Nanobody design against the RelE/StbE mRNA interferase of Desulfovibrio

The site on this RelE/StbE mRNA interferase mixes aromatic and aliphatic side chains with charges of both signs. A binder has to cover the greasy surface while leaving the charged groups and exposed backbone with partners or access to water. Every structure and outcome here is computed by structure prediction, and binding has not been measured.

The target sequence is: MLKRRVTKDADKAIDKMPDKQFCQIYDAMEALRVNPEPEDSKELISNIRPKRRRKDIGEYRIIYWYDDECLYIDVIGKRNDKEVYKQAKRKGII

The starting nanobody is: QVQLQESGGGLVQAGGSLRLSCAASGSIDILDVAGWYRQAPGKQREFVAISFDNVRYPAGSVKGRFTISRDNAKNTVYLQMNSLEPEDTAVYYCNVVYQSQTYWGQGTQVTVSA

The predicted pose of the binder on its target:
């Protein structure tokens, strides 16, 4: 099971979530620590390394990557909101 | 094997404060996930606060009043409870994840009188 690191921006998104959505996101992050490439996840199209992946949970999207030891949660936001892609561009991960 | 011991519960008047402690014993290094749950009579156990990595998430019903924290050097998790209300009366349980295993404490009673 991978360790986990949550960026400051992802933490801010978590702080805004109601309890039900938080529980769904938390469960998804725990599942990603066991299997970081579930069938319902996708690689992001980008030349930036390391390659990031996305996973959708309800109306939310997690942008993440992983190595041999750790799962890195870079951005969490609503799927239909430009905020997720703005944060990803600002961080230089896409 | 991890053993958890809660302390700091008791009787307090509404508006008061309590600090719960949960000391983890055994051969553990760093707590992965730590949290507090509570169960009032006749109700299901509900989460109160969870901490992992840099995240500290209080449940909506206690947001702004309760704060979870940890001291990794002592393998201890805390719950600072301020502005207590009679509805906070419950048995409070510590919950810890270590090496993919989940551990629960025996619980500590918190009673808030009007």
């Amino acid at each position: 099971m991978l360790k986990r690191r949550v960026t400051k921006d992802a933490d801010k998104a978590i702080d805004k979530m109601p309890d039900k959505q938080f529980c769904q996101i938390y469960d998804a992050m725990e599942a990603l620590r066991v299997n970081p490439e579930p069938e319902d996840s996708k690689e992001l199209i980008s030349n930036i390394r390391p390659k990031r992946r996305r996973k959708d949970i309800g109306e939310y999207r997690i942008i993440y990557w992983y190595d041999d030891e750790c799962l890195y949660i870079d951005v969490i936001g609503k799927r239909n909101d430009k905020e997720v892609y703005k944060q990803a561009k600002r961080k230089g991960i896409i | 094997q991890v053993q958890l011991q809660e302390s700091g519960g008791g009787l307090v008047q509404a508006g008061g404060s309590l600090r719960l402690s949960c000391a983890a014993s055994g051969s553990i290094d760093i707590l992965d996930v730590a949290g507090w749950y509570r169960q009032a009579p006749g109700k299901q156990r509900e989460f109160v606060a969870i901490s992992f990595d840099n995240v500290r998430y209080p449940a909506g019903s206690v947001k702004g009043r309760f704060t979870i924290s940890r001291d990794n050097a002592k393998n201890t998790v805390y719950l600072q409870m301020n502005s207590l209300e009679p509805e906070d009366t419950a048995v409070y349980y510590c919950n810890v994840v270590y090496q993919s295993q989940t551990y629960w404490g025996q619980g500590t009673q918190v009673t808030v009188s009007a």

Numbering runs sequentially along each chain and follows no antibody scheme. At the start, the binder's I50, F52, V55 and Y57 in CDR2 cover a target patch that includes I14, F22, Y26 and M29. Its D53 and N54 hydrogen-bond to the backbone of target V6, and D32 in CDR1 forms salt bridges with target R4 and R33.

With I30E/P58E, the modelled interface improves. Binder position 30, in CDR1, has no stable contact before or after. In CDR2, P58 only grazes target D19, and the glutamate replacing it lies near target D15, a like charge. These contacts do not explain the gain. Both replacements are carried forward in the best design so far.

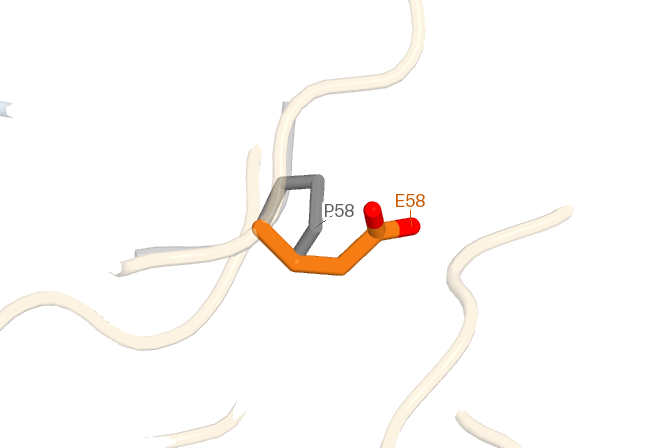
P58E, with no target residue near enough to draw; in the close-ups, the old side chain is gray, the new one orange and target residues blue. Here and below, any dashes link polar atoms that lie close in one sampled model; the text counts only contacts that most of the models share.

Q99R leaves computed binding about the same. Neither glutamine nor arginine at this CDR3 position makes lasting contact with the target, so the added charge appears to have no partner. The replacement is not kept.

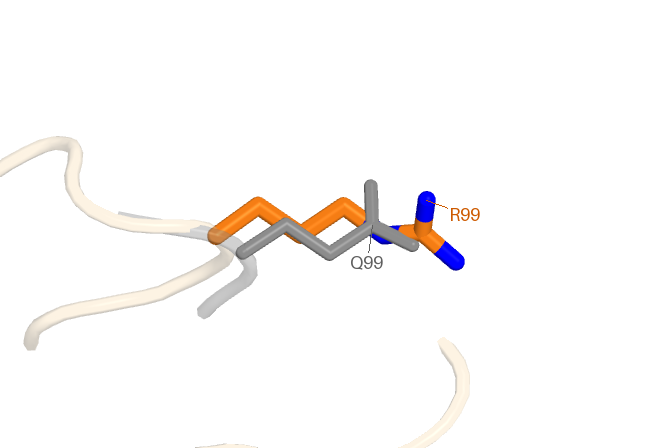
Q99R, with no target residue close enough to be shown.

I50L/N54T/Y57E is predicted to destabilize the complex severely, and no reliable pose emerges. In the best design so far, I50 rests on target F22 and Y26, and N54 bonds to the V6 backbone. Y57 packs against target I14, D19 and F22 while hydrogen-bonding to the M17 and D19 backbone and the D19 side chain. Glutamate would remove that ring and bring an acid toward D19, a plausible cause, although the other CDR2 replacements may contribute.

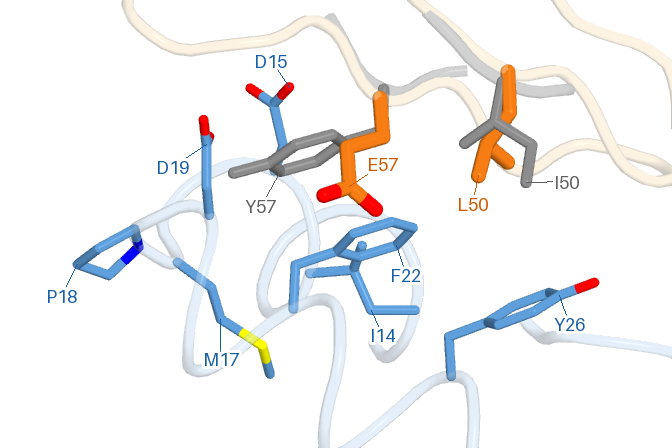
Y57E and I50L laid onto the earlier pose, with target residues including I14, M17, D19, F22 and Y26.

With V97K, computed binding goes up. The CDR3 valine has no steady contact, whereas lysine reaches target E30 and forms a salt bridge, despite also approaching target R33. Binder V33 now packs on target Y26, and binder D32 no longer sits close to the like charge of target E30. Better charge pairing at this helix probably outweighs the repulsion from R33. This mutant becomes the best design so far.

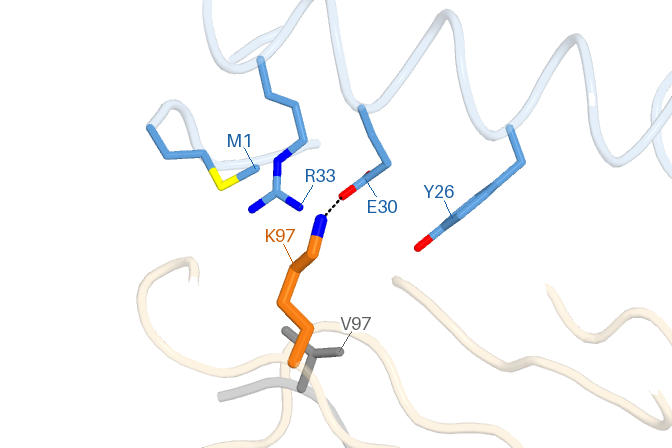
V97K beside target M1, Y26, E30 and R33.

The modelled interface deteriorates sharply with F52Y/K97S, and the nanobody adopts a different pose. Binder F52 normally packs among target R4, F22, Y26 and M29; the tyrosine instead hydrogen-bonds to target R52, W65 and D74. S97 has no bridge to target E30 and merely brushes G92. A hydroxyl may suit the original greasy patch poorly, but the lost lysine could also drive the move. Neither replacement is kept.

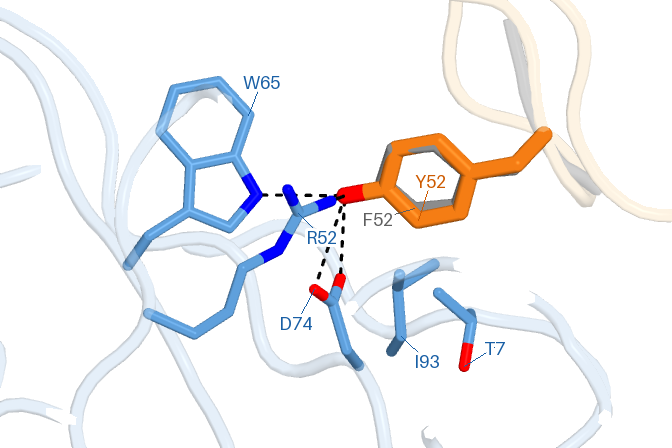
F52Y, with the old binder laid onto the new pose, near target T7, R52, W65, D74 and I93.

F52A/D53W/V55Y sends computed binding far down and leaves no credible pose. Alanine removes the ring that lies against target F22, Y26 and M29. Large aromatics meanwhile replace D53, which sits on target R5 and bonds to the V6 backbone, and V55, which touches V6, D11 and I14. A cavity combined with crowding along CDR2 is a reasonable guess at the cause.

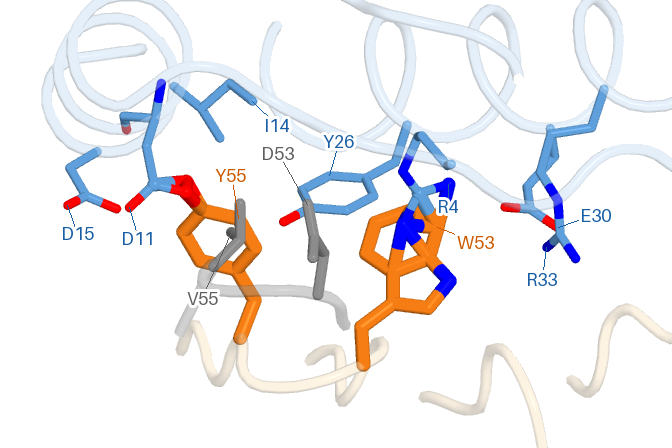
V55Y and D53W, with target residues including R4, D11, I14 and Y26.

For I50T/A59R/S100D, computed binding goes down. The smaller, more polar T50 keeps target F22 but loses Y26. R59 in CDR2 turns a glancing contact with target D19 into a salt bridge, and D100 in CDR3 packs on target M1, which serine hardly reaches. The new contacts apparently fail to make up for thinner hydrophobic packing, though no replacement is isolated. The mutant is set aside.

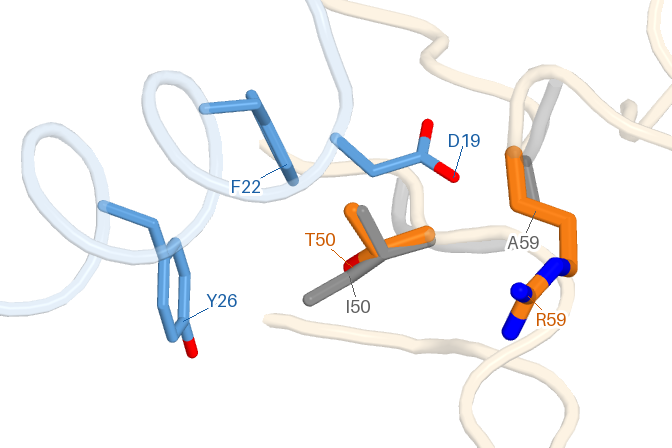
I50T and A59R with target D19, F22 and Y26.

I50L/F52V is predicted to destabilize the complex greatly, and the nanobody cannot be placed with confidence. Both original side chains lie on target F22 and Y26, with F52 also reaching R4 and M29. The replacements are still hydrophobic, which suggests that this patch needs a particular size and shape as well as greasiness.

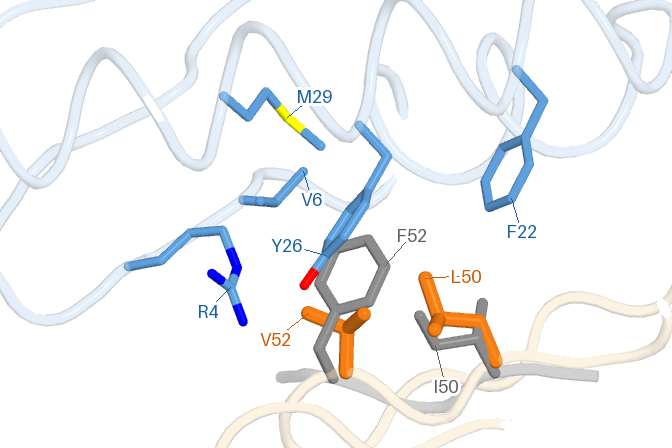
F52V and I50L with target R4, V6, F22, Y26 and M29.

S100G makes no appreciable difference to the modelled interface. Glycine skims target M1 just as serine does, so the serine side chain seems to contribute little. The best design so far stands.

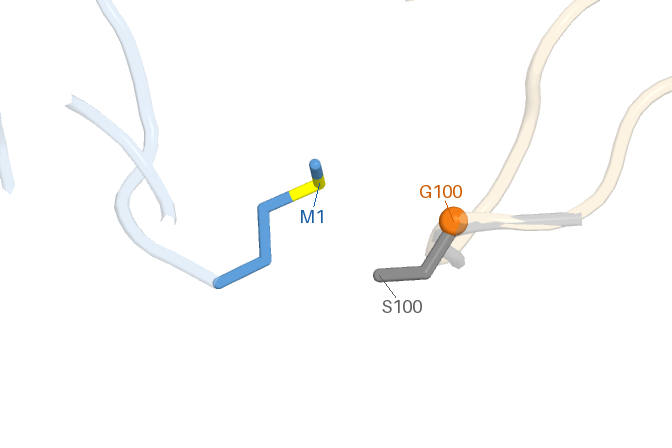
S100G next to target M1.

With S100A, computed binding is essentially unchanged. Alanine packs on target M1 more definitely than serine, but this small contact at the end of the target chain brings no evident benefit. Serine stays.

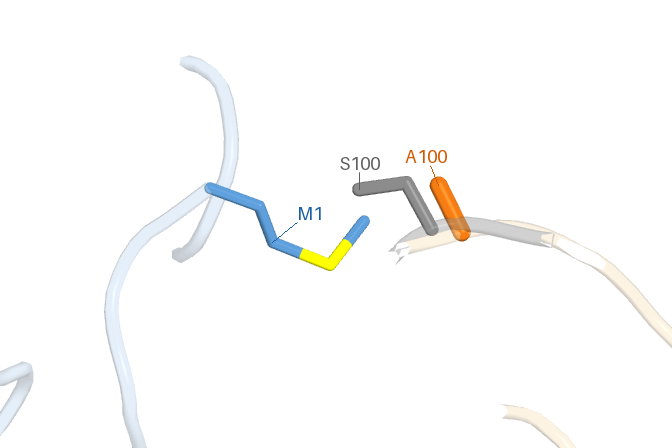
S100A next to target M1.

Under D32E/F52L/S100D, the modelled interface deteriorates badly and no dependable pose remains. Glutamate keeps the charge with which D32 pairs with target R4 and R33, but its extra length could upset the geometry. Leucine removes the flat F52 ring from target F22, Y26 and M29. Either seems a likelier cause than D100, given how little the small replacements beside target M1 matter.

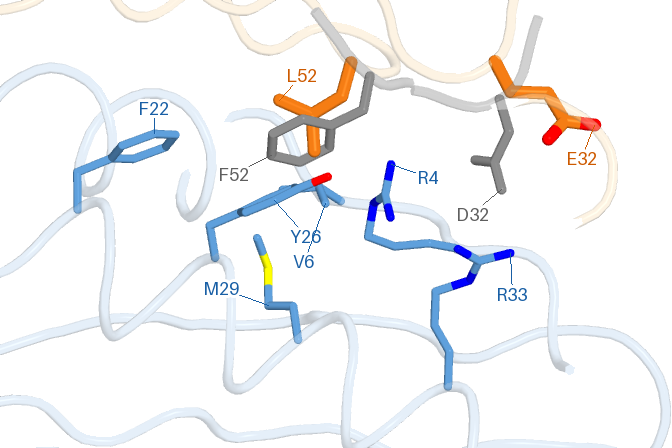
F52L and D32E with target R4, V6, F22, Y26, M29 and R33.

Computed binding goes down steeply for I50L/F52L. L50 still contacts target F22 and Y26, but L52 retains only R4 and Y26, losing F22 and M29. Binder D32 also ends up near the like charge of target E30 again. The lost packing points toward position 52, presumably because leucine cannot span the patch as the ring does, although a cost from L50 is not excluded.

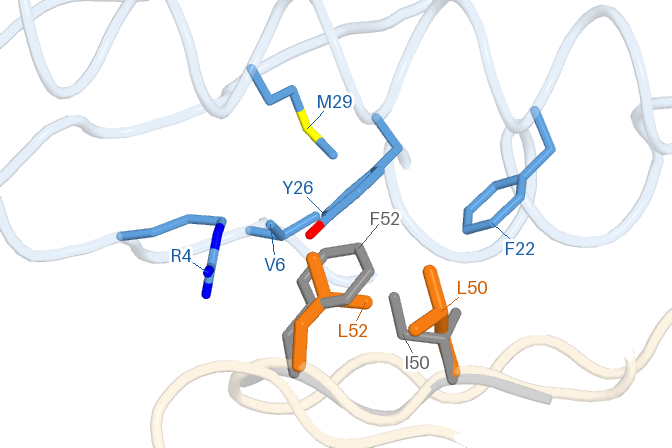
F52L and I50L with target R4, V6, F22, Y26 and M29.

F52M/Y57W/A59S is predicted to destabilize the complex substantially. M52 reaches the same target residues as phenylalanine, and S59, like alanine, only skims target D19. W57 keeps its packing on D19 and F22 and the bond to the M17 backbone, but loses the hydrogen bonds to D19. Binder D53 trades its hold on target R5 and the V6 backbone for a salt bridge with R4, while framework F47 gains target C23 and Y26. The lost hydrogen bonds may explain the drop, and flexible methionine may fit less well than a ring despite having the same neighbours.

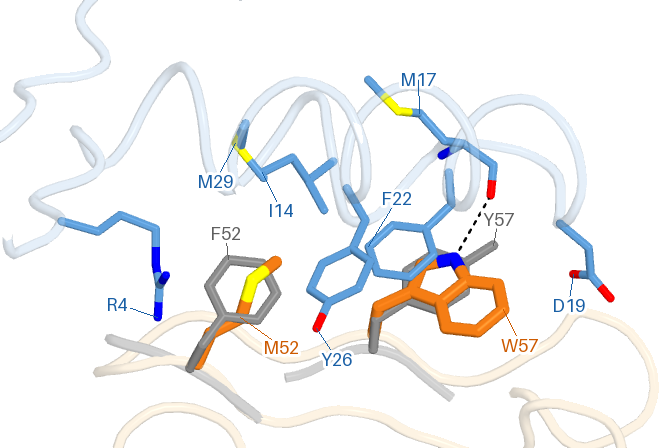
Y57W and F52M with target residues including M17, D19, F22, Y26 and M29.

With D53A/Y57E/E58D, the modelled interface deteriorates so far that no pose is convincing. Alanine lacks the carboxylate of D53, the residue that bonds to the target V6 backbone. Glutamate again removes the ring and hydroxyl of Y57, placing an acid where it could repel target D19. Position 58 has little contact to lose, so the other replacements are the stronger suspects.

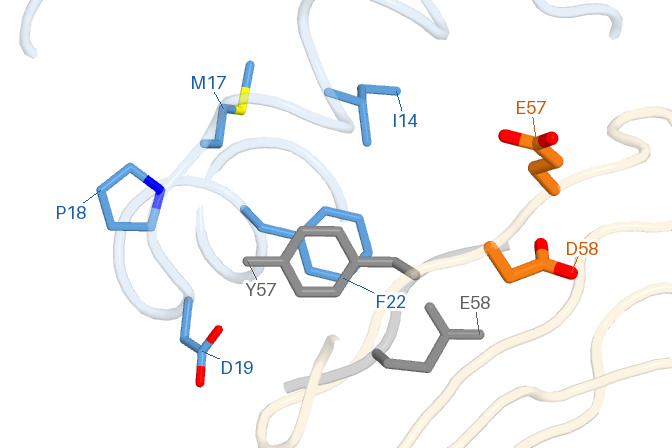
Y57E and E58D laid onto the earlier pose, with target I14, M17, P18, D19 and F22.

F52L/D53S/S100A lowers computed binding by a wide margin. L52 now packs only on target Y26. S53 hydrogen-bonds to target R4 but gives up R5 and the V6 backbone, and A100 has no persistent contact. Elsewhere, binder K63 bonds to the backbone of target D15, while E58 approaches that residue's like charge. Since S100A alone is neutral, the loss probably comes from the CDR2 pair.

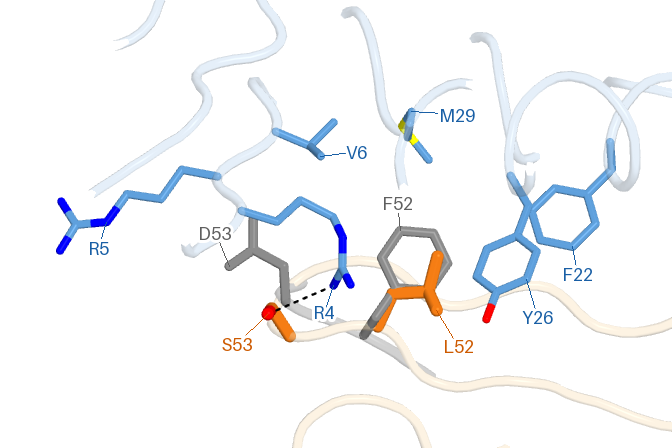
F52L and D53S with target R4, R5, V6, F22, Y26 and M29.

With N54I/E58Q/Q99R, the modelled interface improves. In the best design so far, N54 has only marginal contact with target V6 and D11. Isoleucine packs on V6, K8 and D11, plausibly using the hydrocarbon portions of the charged residues. Q58 still only grazes target D19 but removes a negative charge from an acidic neighbourhood. R99 has no stable contact and was neutral alone, so the CDR2 replacements likely account for the gain. All three are carried forward.

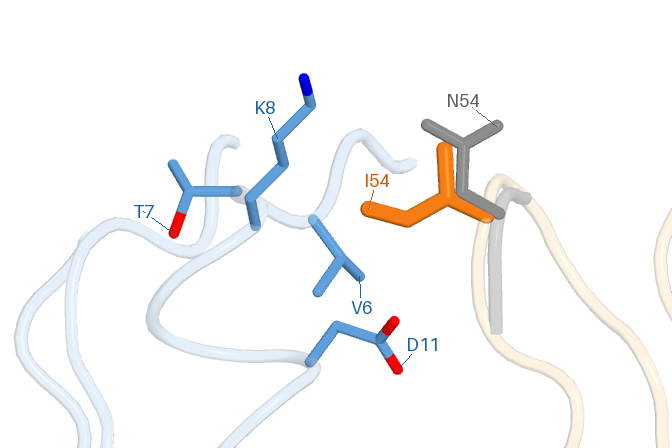
N54I with target V6, T7, K8 and D11.

Computed binding goes down with V33H/Q58Y/A59R. H33 in CDR1 keeps valine's packing on target Y26 and adds a hydrogen bond to it, while Y58 and R59 scarcely reach target D19. Binder F47 gains target D19 and C23 and F52 gains V6, but I50 loses Y26 and K97 loses its packing on M1. The larger histidine may shift the fit around Y26, though its effect is not separated from the others. The mutant is not retained.

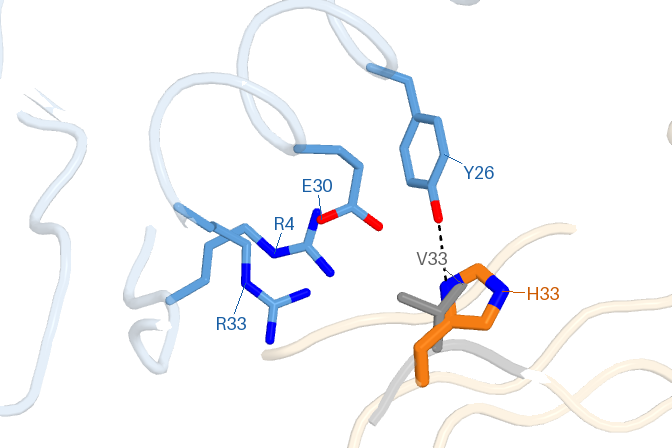
V33H with target R4, Y26, E30 and R33.

V33I/I54N/Q58P is predicted to destabilize the complex heavily. I33 still rests on target Y26, and P58 remains at the fringe of D19. N54 bonds to the backbone of target V6 and packs on that residue, but gives up K8 and D11. Binder K97 also loses its salt bridge to target E30, along with its proximity to M1 and R33. The lost packing and ion pair probably both contribute, and these replacements are dropped.

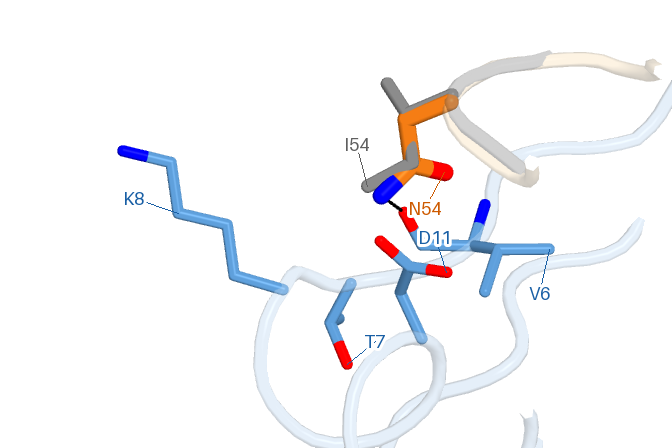
I54N with target V6, T7, K8 and D11.

The best design overall carries I30E/N54I/P58Q/V97K/Q99R relative to the start. Its computed binding is far better than that of the starting nanobody, and its interface is predicted with confidence.

Its sequence is: QVQLQESGGGLVQAGGSLRLSCAASGSIDELDVAGWYRQAPGKQREFVAISFDIVRYQAGSVKGRFTISRDNAKNTVYLQMNSLEPEDTAVYYCNVKYRSQTYWGQGTQVTVSA

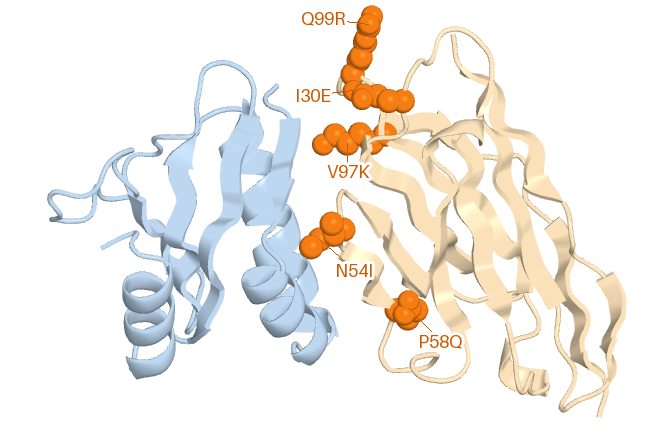
The whole final complex, with the target pale blue, the binder pale orange and side chains that differ from the start as orange spheres.

The predictions favor a binder that covers the target's F22, Y26 and M29 patch with phenylalanine at 52, supported by isoleucine at 50 and valine at 33. They favor tyrosine at 57, combining packing on target F22 with hydrogen bonds around M17 and D19. Along the target's V6 strand and the adjoining helix, the preferred arrangement is aspartate at 53 for the backbone bond, with branched hydrophobic residues at 54 and 55. Aspartate at 32 pairs with target R4 and R33, and lysine at 97 with target E30. Of these preferences, only the lysine is isolated by a single replacement; the rest are inferred from contacts and combined changes.

Binder positions 99 and 100 tolerate the single replacements tried, and the models show no direct role for E30 in the binder's CDR1. The predictions argue against replacing F52 or Y57, even with similar residues, and against an acid at 57 facing target D19. They also give no reason to trade packing on target F22 and Y26 for an extra hydrogen bond or salt bridge.